The surface we are looking at is a patch of beta strands and neighboring loops on a DUF306 domain-containing protein from Neoroseomonas. It offers a binder methionines, glycines and a tyrosine, with arginines scattered among them.

Here is the target: MPLSRRSAMLACLALTAAPAAFAQAPSNLSGHWRTDAIGAARLPATPHPDITFGAEGRAYGSSGCSRFMGGFTLDGAALRFDPIAGTRMACEPPAMEVEQRFLDALAAVRGWRLEGPALLLTDGTGATVLRLLRAEAG

And here is the starting binder, a nanobody of 118 residues: QVQLVESGGGLVQAGGSLRLSCVVSGSFSDLYFIGWYRQAPGKQRELVAAIDSLGITQYVDSVKGRFTISKDNAKKTVYLQMNSLKPEDTADYFCNLLILGARNPEVWGQGTQVTVSS

In silico complex, binder last:
Amino acid sequence: MPLSRRSAMLACLALTAAPAAFAQAPSNLSGHWRTDAIGAARLPATPHPDITFGAEGRAYGSSGCSRFMGGFTLDGAALRFDPIAGTRMACEPPAMEVEQRFLDALAAVRGWRLEGPALLLTDGTGATVLRLLRAEAG
Amino acid sequence: QVQLVESGGGLVQAGGSLRLSCVVSGSFSDLYFIGWYRQAPGKQRELVAAIDSLGITQYVDSVKGRFTISKDNAKKTVYLQMNSLKPEDTADYFCNLLILGARNPEVWGQGTQVTVSS
Repeated sequence: MPLSRRSAMLACLALTAAPAAFAQAPSNLSGHWRTDAIGAARLPATPHPDITFGAEGRAYGSSGCSRFMGGFTLDGAALRFDPIAGTRMACEPPAMEVEQRFLDALAAVRGWRLEGPALLLTDGTGATVLRLLRAEAG
Repeated sequence: QVQLVESGGGLVQAGGSLRLSCVVSGSFSDLYFIGWYRQAPGKQRELVAAIDSLGITQYVDSVKGRFTISKDNAKKTVYLQMNSLKPEDTADYFCNLLILGARNPEVWGQGTQVTVSS
């Protein structure tokens, strides 16, 4: 008796569920986040840039040296910042360097996801450009 | 068209006080920074104090505790209260408005001179 081959044609068409598809800043994204790493590098003890995802698609915070704000748009896991505006405070070099890296990273953001307690902001290739933790609410 | 008009500069003795005003005319978006920069002769223009549309303030270290920025939305005016003035505060002071999402996002006033005599 010939063994039947399993013709398991399994087009495993289990599409991975898209990350949460929120059109507005959902509760798990909204609020205040403190930067833990920019790209692969951890930050020094200070400064730690922060960002708040606020109402009406507005983001704001500190880049480590200056204050910044800008608009953002969401479409599911897609996230993009409009051009960021900020004050031009003069700070000592560690803070100025952190500021430049943070602002460059924000400009590159194209997506977001949660990984445990961390918010990961990703570029167009899916590489993490910012890793953030919720800022302590008190 | 947005315009900024500064006033309140002048000559003052060290330890004195001045209040600068910046009156904003025209319409612009709800998301902005407005503040004061200064430029002493031969130096680069530096931020002194800023306040954003949310009311959050920022100061350069050399003026913390001496200068206070505030705004009056009804009068469309931003103030810089300058106390305990020092000769190193001598500069042209410029109001600056940075408007998010505008085609021409940055507007400068013409400046007001502050001179602090020793």

Numbering runs sequentially along each chain, with no antibody scheme. Every structure and outcome comes from a computer prediction, and none from an experiment.

At the start, the binder's F33 lies across the target's R67, F68, M69, G86 and T87. Binder D30 and E106 form salt bridges with target R58 and R88, respectively, while the framework covers target M89. Each step makes one or more swaps in the best design so far, and only favored steps are carried forward.

We begin with L100A, in CDR3, where the leucine rests against the target's M69, G70 and A85. The calculation strongly favors the swap, and we keep it. The alanine makes only light contact, but its neighbor G101 gains a backbone-to-backbone hydrogen bond with target P83. Removing bulk probably lets the two main chains approach each other.

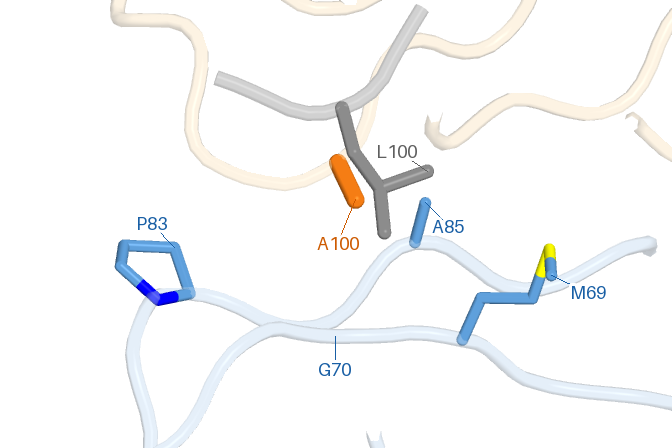
L100A beside target M69, G70, P83 and A85, with the old side chain in gray, the new one in orange and target residues in blue. Here and below, any dashes link polar atoms that lie close in one sampled model; the description keeps to bonds found in a majority of the models.

Next comes L31Q, in CDR1, replacing a leucine that touches target R58, M69 and G70. The calculation is essentially indifferent, so leucine stays. Glutamine holds on to M69 and hydrogen-bonds to the backbone of target G71, which may just offset the packing it gives up.

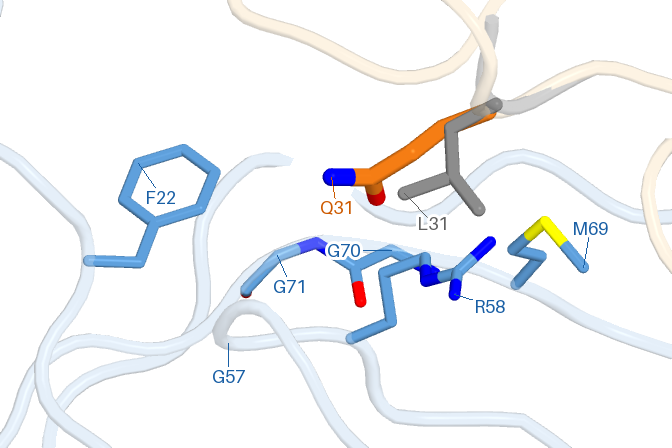
L31Q near target R58, M69, G70 and G71.

Now take L31Y/F33Y/G101S. This changes the same leucine, the central phenylalanine of CDR1, and the glycine bonded to target P83. The combination is heavily disfavored, and the binder can no longer be placed reliably. An added hydroxyl at 33 might lack room or a partner, but we cannot separate the three swaps.

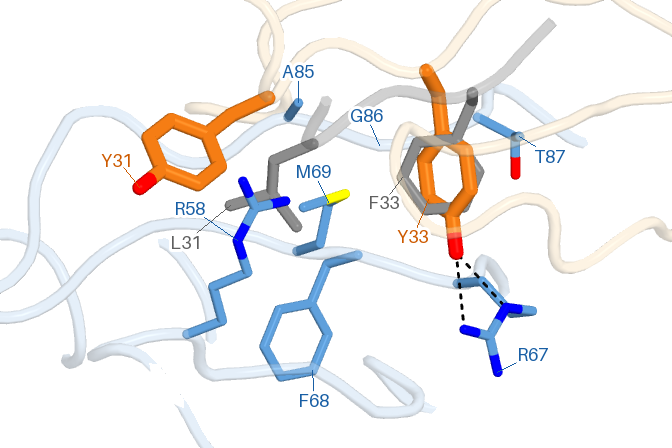
F33Y and L31Y with target R58, R67, F68, M69 and A85 to T87.

L31I/F33Y/G101V revisits those positions and their contacts around target M69 and P83. Again the calculation strongly disfavors the step, and no dependable arrangement emerges. Both attempts put tyrosine at 33 and remove glycine at 101, so either change is a reasonable suspect.

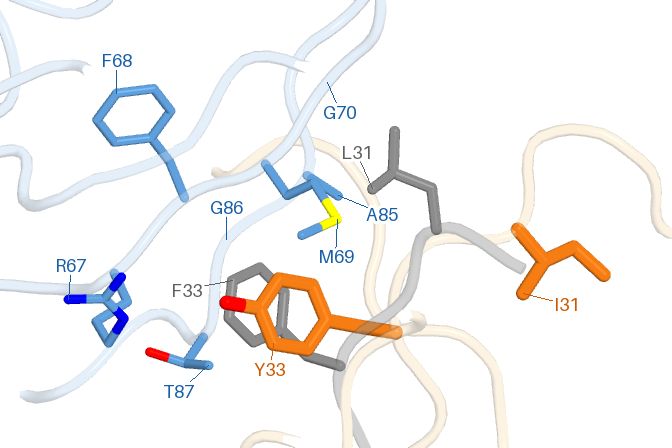
F33Y and L31I with target R67 to G70 and A85 to T87.

Y32P replaces a CDR1 tyrosine that only grazes target M69. This single swap is sharply disfavored, leaving the binder's placement uncertain. So light a contact hardly explains that. Proline restricts the backbone and removes an amide hydrogen, so it may distort the loop that presents the binder's L31 and F33.

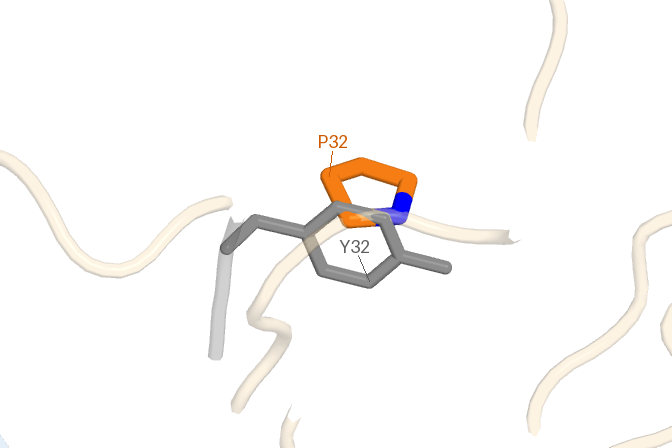
Y32P, with no target residue close enough to be drawn.

We move to L54I/I56Q/L98H. In CDR2, L54 touches target Y60 and M69, and I56 leans on target R67; in CDR3, L98 skims the target loop from A85 to R88. The calculation favors this step, and all three swaps go forward. I54 adds target R58 to its contacts, Q56 turns to Y60, and H98 rests on A85 while hydrogen-bonding to the backbone of target G86. Framework Y37 also gains packing against R88. A polar partner for exposed backbone is a plausible benefit, though the credit belongs to the set.

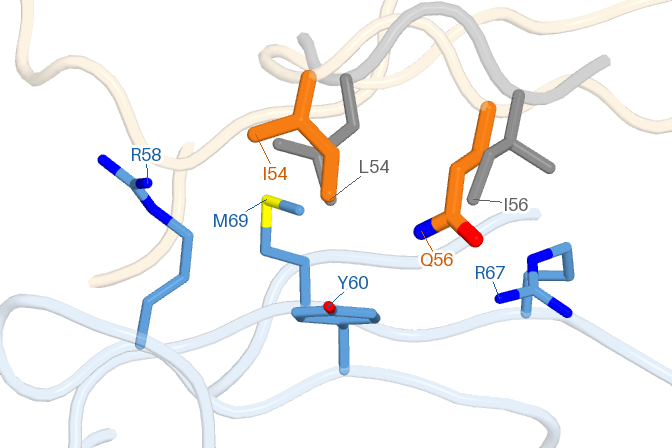
L54I and I56Q beside target R58, Y60, R67 and M69.

In L31R/F33I/D52E, all three old residues touch target M69, with L31 also reaching R58 and G70, and F33 spanning strand and loop. The result is disfavored. R31 hydrogen-bonds to the backbone of target E56, and E52 forms a salt bridge with target R67. However, I33 misses R67, CDR2 sheds some packing, and binder D30 comes near the like-charged E56. Those costs apparently outweigh the new bonds.

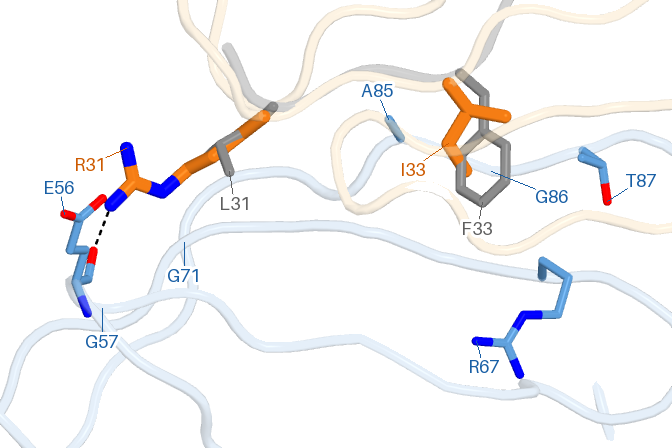
F33I and L31R with target E56, R67, G71 and A85 to T87.

Consider D52W/Q58N/G101K. D52 sits against target M69, and G101 bonds to target P83. Binder Q58 lies along target R67 and M89 and hydrogen-bonds to T87 and the backbone of C65. The calculation disfavors this by a wide margin. Tryptophan makes broad contact, but the binder shifts, and its F33 loses target R67 and F68. The shorter N58 loses both hydrogen bonds, and K101 loses the one to P83. Perhaps the large ring competes for the surface that F33 occupies.

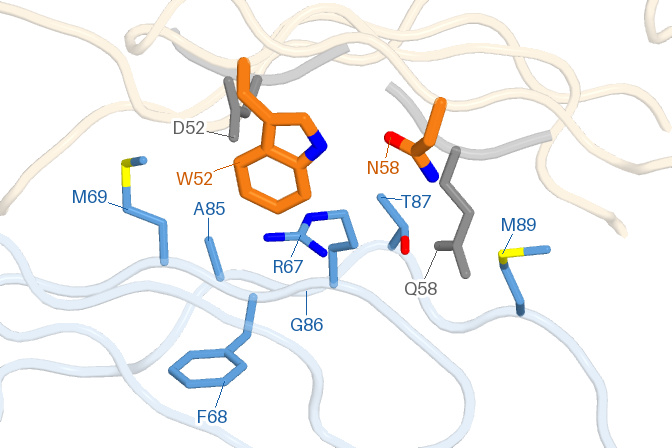
Q58N and D52W with target R67, F68, M69, T87 and M89.

Y59L/I99M/E106Q changes two residues that brush target M89 and A85, respectively, plus the glutamate paired with target R88. This step is disfavored. M99 remains peripheral, and neither L59 nor Q106 holds a lasting contact. Losing the salt bridge is the simplest explanation, although binder Y37 and Q58 lose packing too.

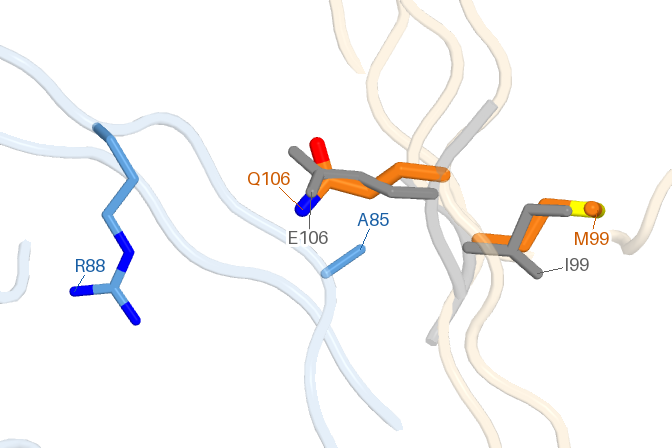
E106Q and I99M near target A85 and R88.

With F33K/I54T/G101R, we change the central ring, the isoleucine on target R58, Y60 and M69, and the glycine at target P83. The calculation strongly disfavors the trio and yields no trustworthy complex. Lysine at 33 would put positive charge beside target R67, which is one possible cause.

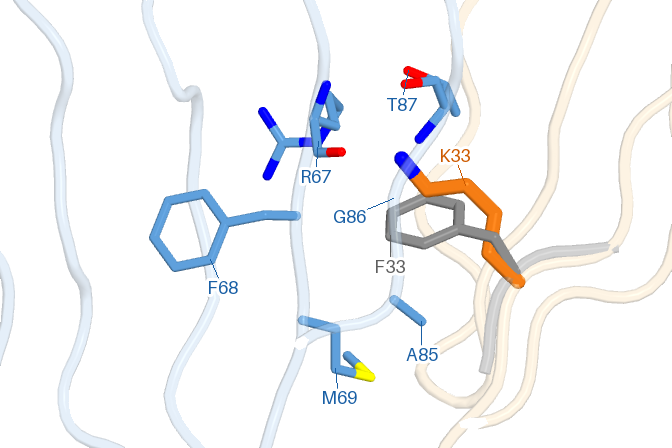
F33K, with the variant laid onto the earlier design's pose, near target R67 to M69 and A85 to T87.

Now we see D52E alone, lengthening by one carbon the CDR2 aspartate that touches target M69. It is heavily disfavored. Glutamate keeps M69 and gains a salt bridge with target R67, yet binder I54, Q56 and A100 lose their packing on target R58, Y60 and I84, respectively. The longer side chain may reach its partner at the expense of the surrounding fit. Notice that the earlier trio containing D52E suffers less, so context seems to matter.

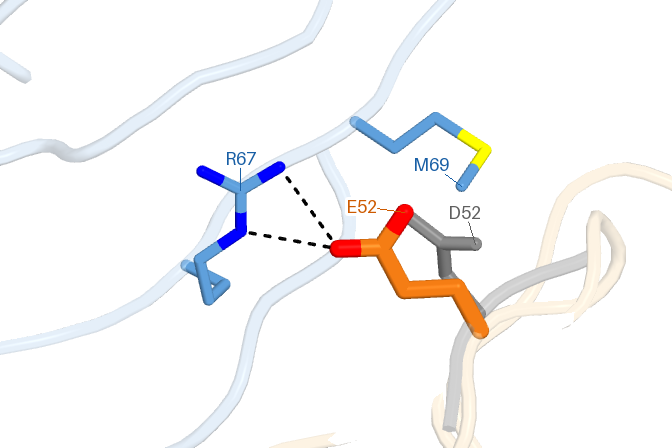
D52E beside target R67 and M69.

Y32G/I54L/I99L alters two residues at the fringe, near target A85, and restores leucine where isoleucine touches target R58, Y60 and M69. The calculation disfavors it. L54 no longer reaches R58, while G32 and L99 make little contact. Isoleucine's branching may fit better at 54, although glycine could also loosen CDR1.

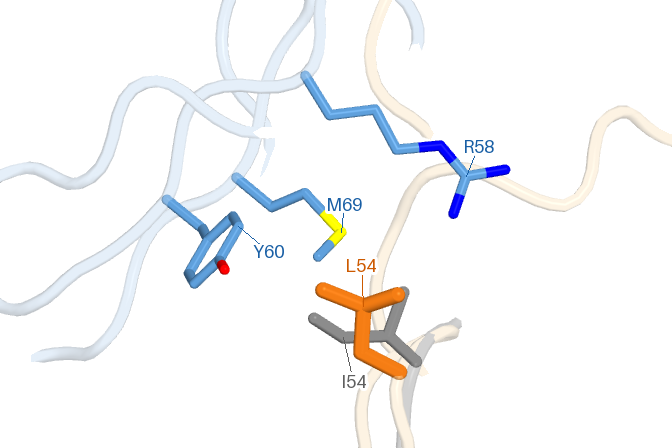
I54L beside target R58, Y60 and M69.

Then comes F33L/Q58R/E106D, involving the central ring, the glutamine bonded to target C65 and T87, and the partner of target R88. This is strongly disfavored, with no clear placement for the binder. A smaller hydrophobe, a positive charge near target R67 and a shorter acid could each contribute.

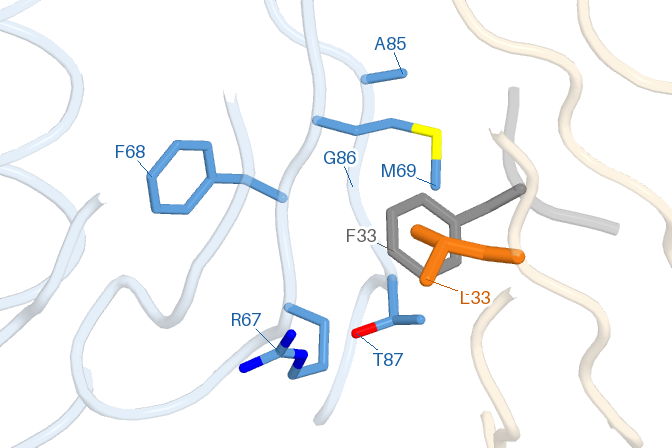
F33L with target R67 to M69 and A85 to T87.

In S53Y/I99L/G101R, the serine and isoleucine only brush target M69 and A85, respectively, while the glycine bonds to P83. The calculation comes down heavily against the step. Yet Y53 packs against target R58 and M69, and R101 keeps the P83 bond while adding a salt bridge to target D82 and a hydrogen bond to the G57 backbone. Meanwhile, binder I54 loses all its packing. The tyrosine may simply crowd out its neighbor.

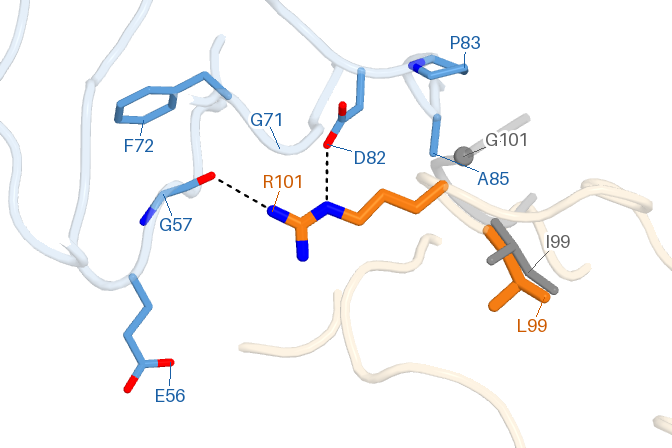
G101R and I99L with target G57, D82, P83 and A85.

T57L changes a CDR2 threonine in glancing contact with target R67. It is neither favored nor disfavored, so threonine remains. Leucine is just as marginal, suggesting that this side chain has little role at the interface.

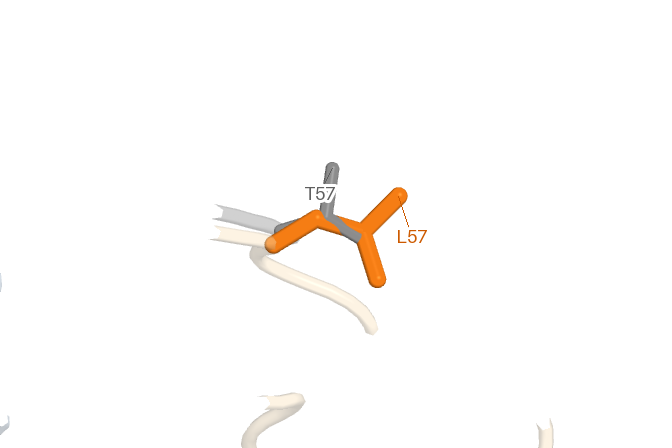
T57L, with no target residue near enough to appear.

L31M/F33I/A100Q replaces the two CDR1 residues flanking target M69 and the alanine now nestled against target I84 and A85. The calculation disfavors the change. M31 trades M69 for target G71, and I33 again misses target R67. Q100 contacts target G70, and binder G101 loses its bond to P83. That fits the idea that a small residue at 100 lets the backbones meet.

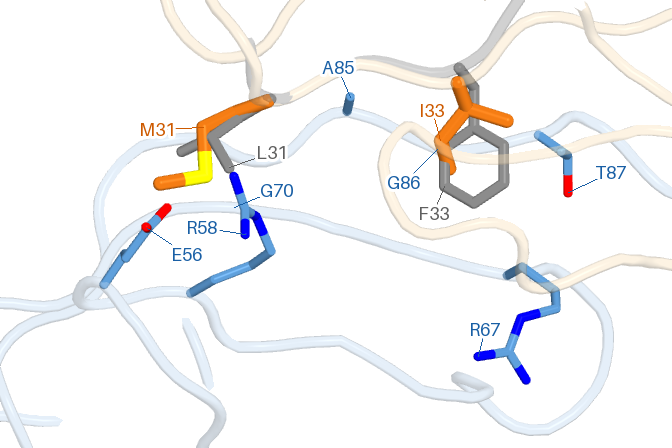
F33I and L31M with target E56, R58, R67, G70 and A85 to T87.

Now consider L31R/Q56I/I99V. The leucine touches target R58, M69 and G70, the glutamine rests on target Y60, and the isoleucine grazes target A85. This step is favored by the calculation, and we keep all three swaps. R31 lies over target G70 and G71 and hydrogen-bonds to the backbone of target E56. The restored I56 touches both Y60 and R67 on the target, V99 stays peripheral, and binder D30 gains a backbone hydrogen bond to target R58. Arginine's long stem and polar tip seem suited to this open backbone, so its earlier setback may reflect the accompanying swaps.

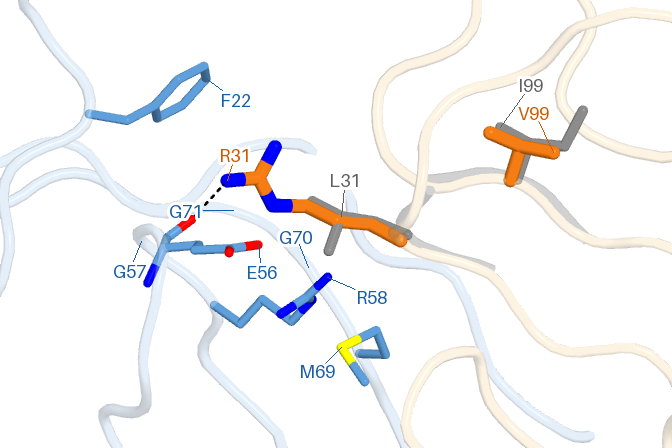
L31R and I99V with target E56, R58, M69, G70 and G71.

Y32H/F33W/H98Y changes the lightly engaged CDR1 tyrosine, the central ring, and the histidine bonded to target G86. The calculation strongly disfavors it and cannot settle on a complex. Larger rings at 33 and 98 may overcrowd the target loop they share.

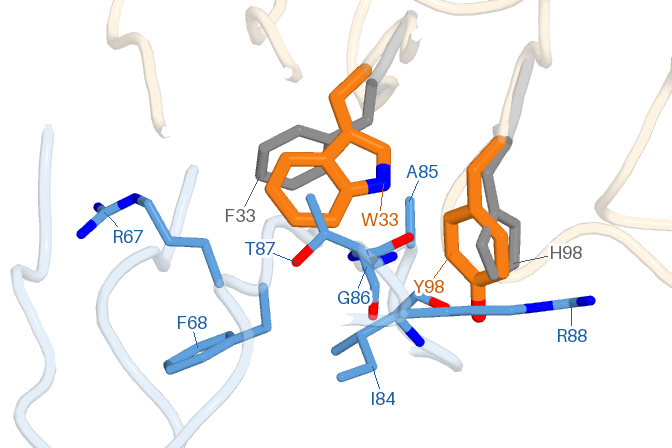
F33W and H98Y, with the variant laid onto the earlier design's pose, near target R67, F68 and I84 to R88.

The best design overall therefore carries L31R/L54I/L98H/I99V/L100A, with position 56 back at its original isoleucine. The calculation strongly favors it over the start, and its interface is predicted with confidence.

Here is its sequence: QVQLVESGGGLVQAGGSLRLSCVVSGSFSDRYFIGWYRQAPGKQRELVAAIDSIGITQYVDSVKGRFTISKDNAKKTVYLQMNSLKPEDTADYFCNLHVAGARNPEVWGQGTQVTVSS

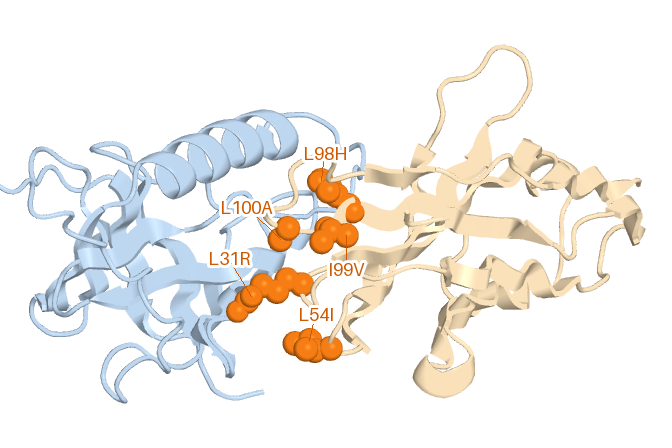
The whole final complex, with the target in pale blue, the binder in pale orange and the side chains that differ from the start as orange spheres.

So what does this target want? The predictions favor phenylalanine at binder position 33, bridging the target's R67 to M69 strand and A85 to T87 loop. They favor a compact A100, the one gain traced to a single swap, beside a G101 that meets the backbone of target P83. Every step replacing F33 or G101 is disfavored, though neither is ever changed alone.

Around that center, the favored design uses isoleucines at 54 and 56 against target Y60, and framework L47 and V60 against target M89. Its R31, Y37, Q58 and H98 offer hydrogen bonds to target backbone, while its acidic D30 and E106 pair with target R58 and R88.

The predictions argue against proline at 32, lengthening the aspartate at 52, and bulk at 100. Above all, they favor preserving the fit across this surface over adding a salt bridge or a large ring that disturbs its neighbors.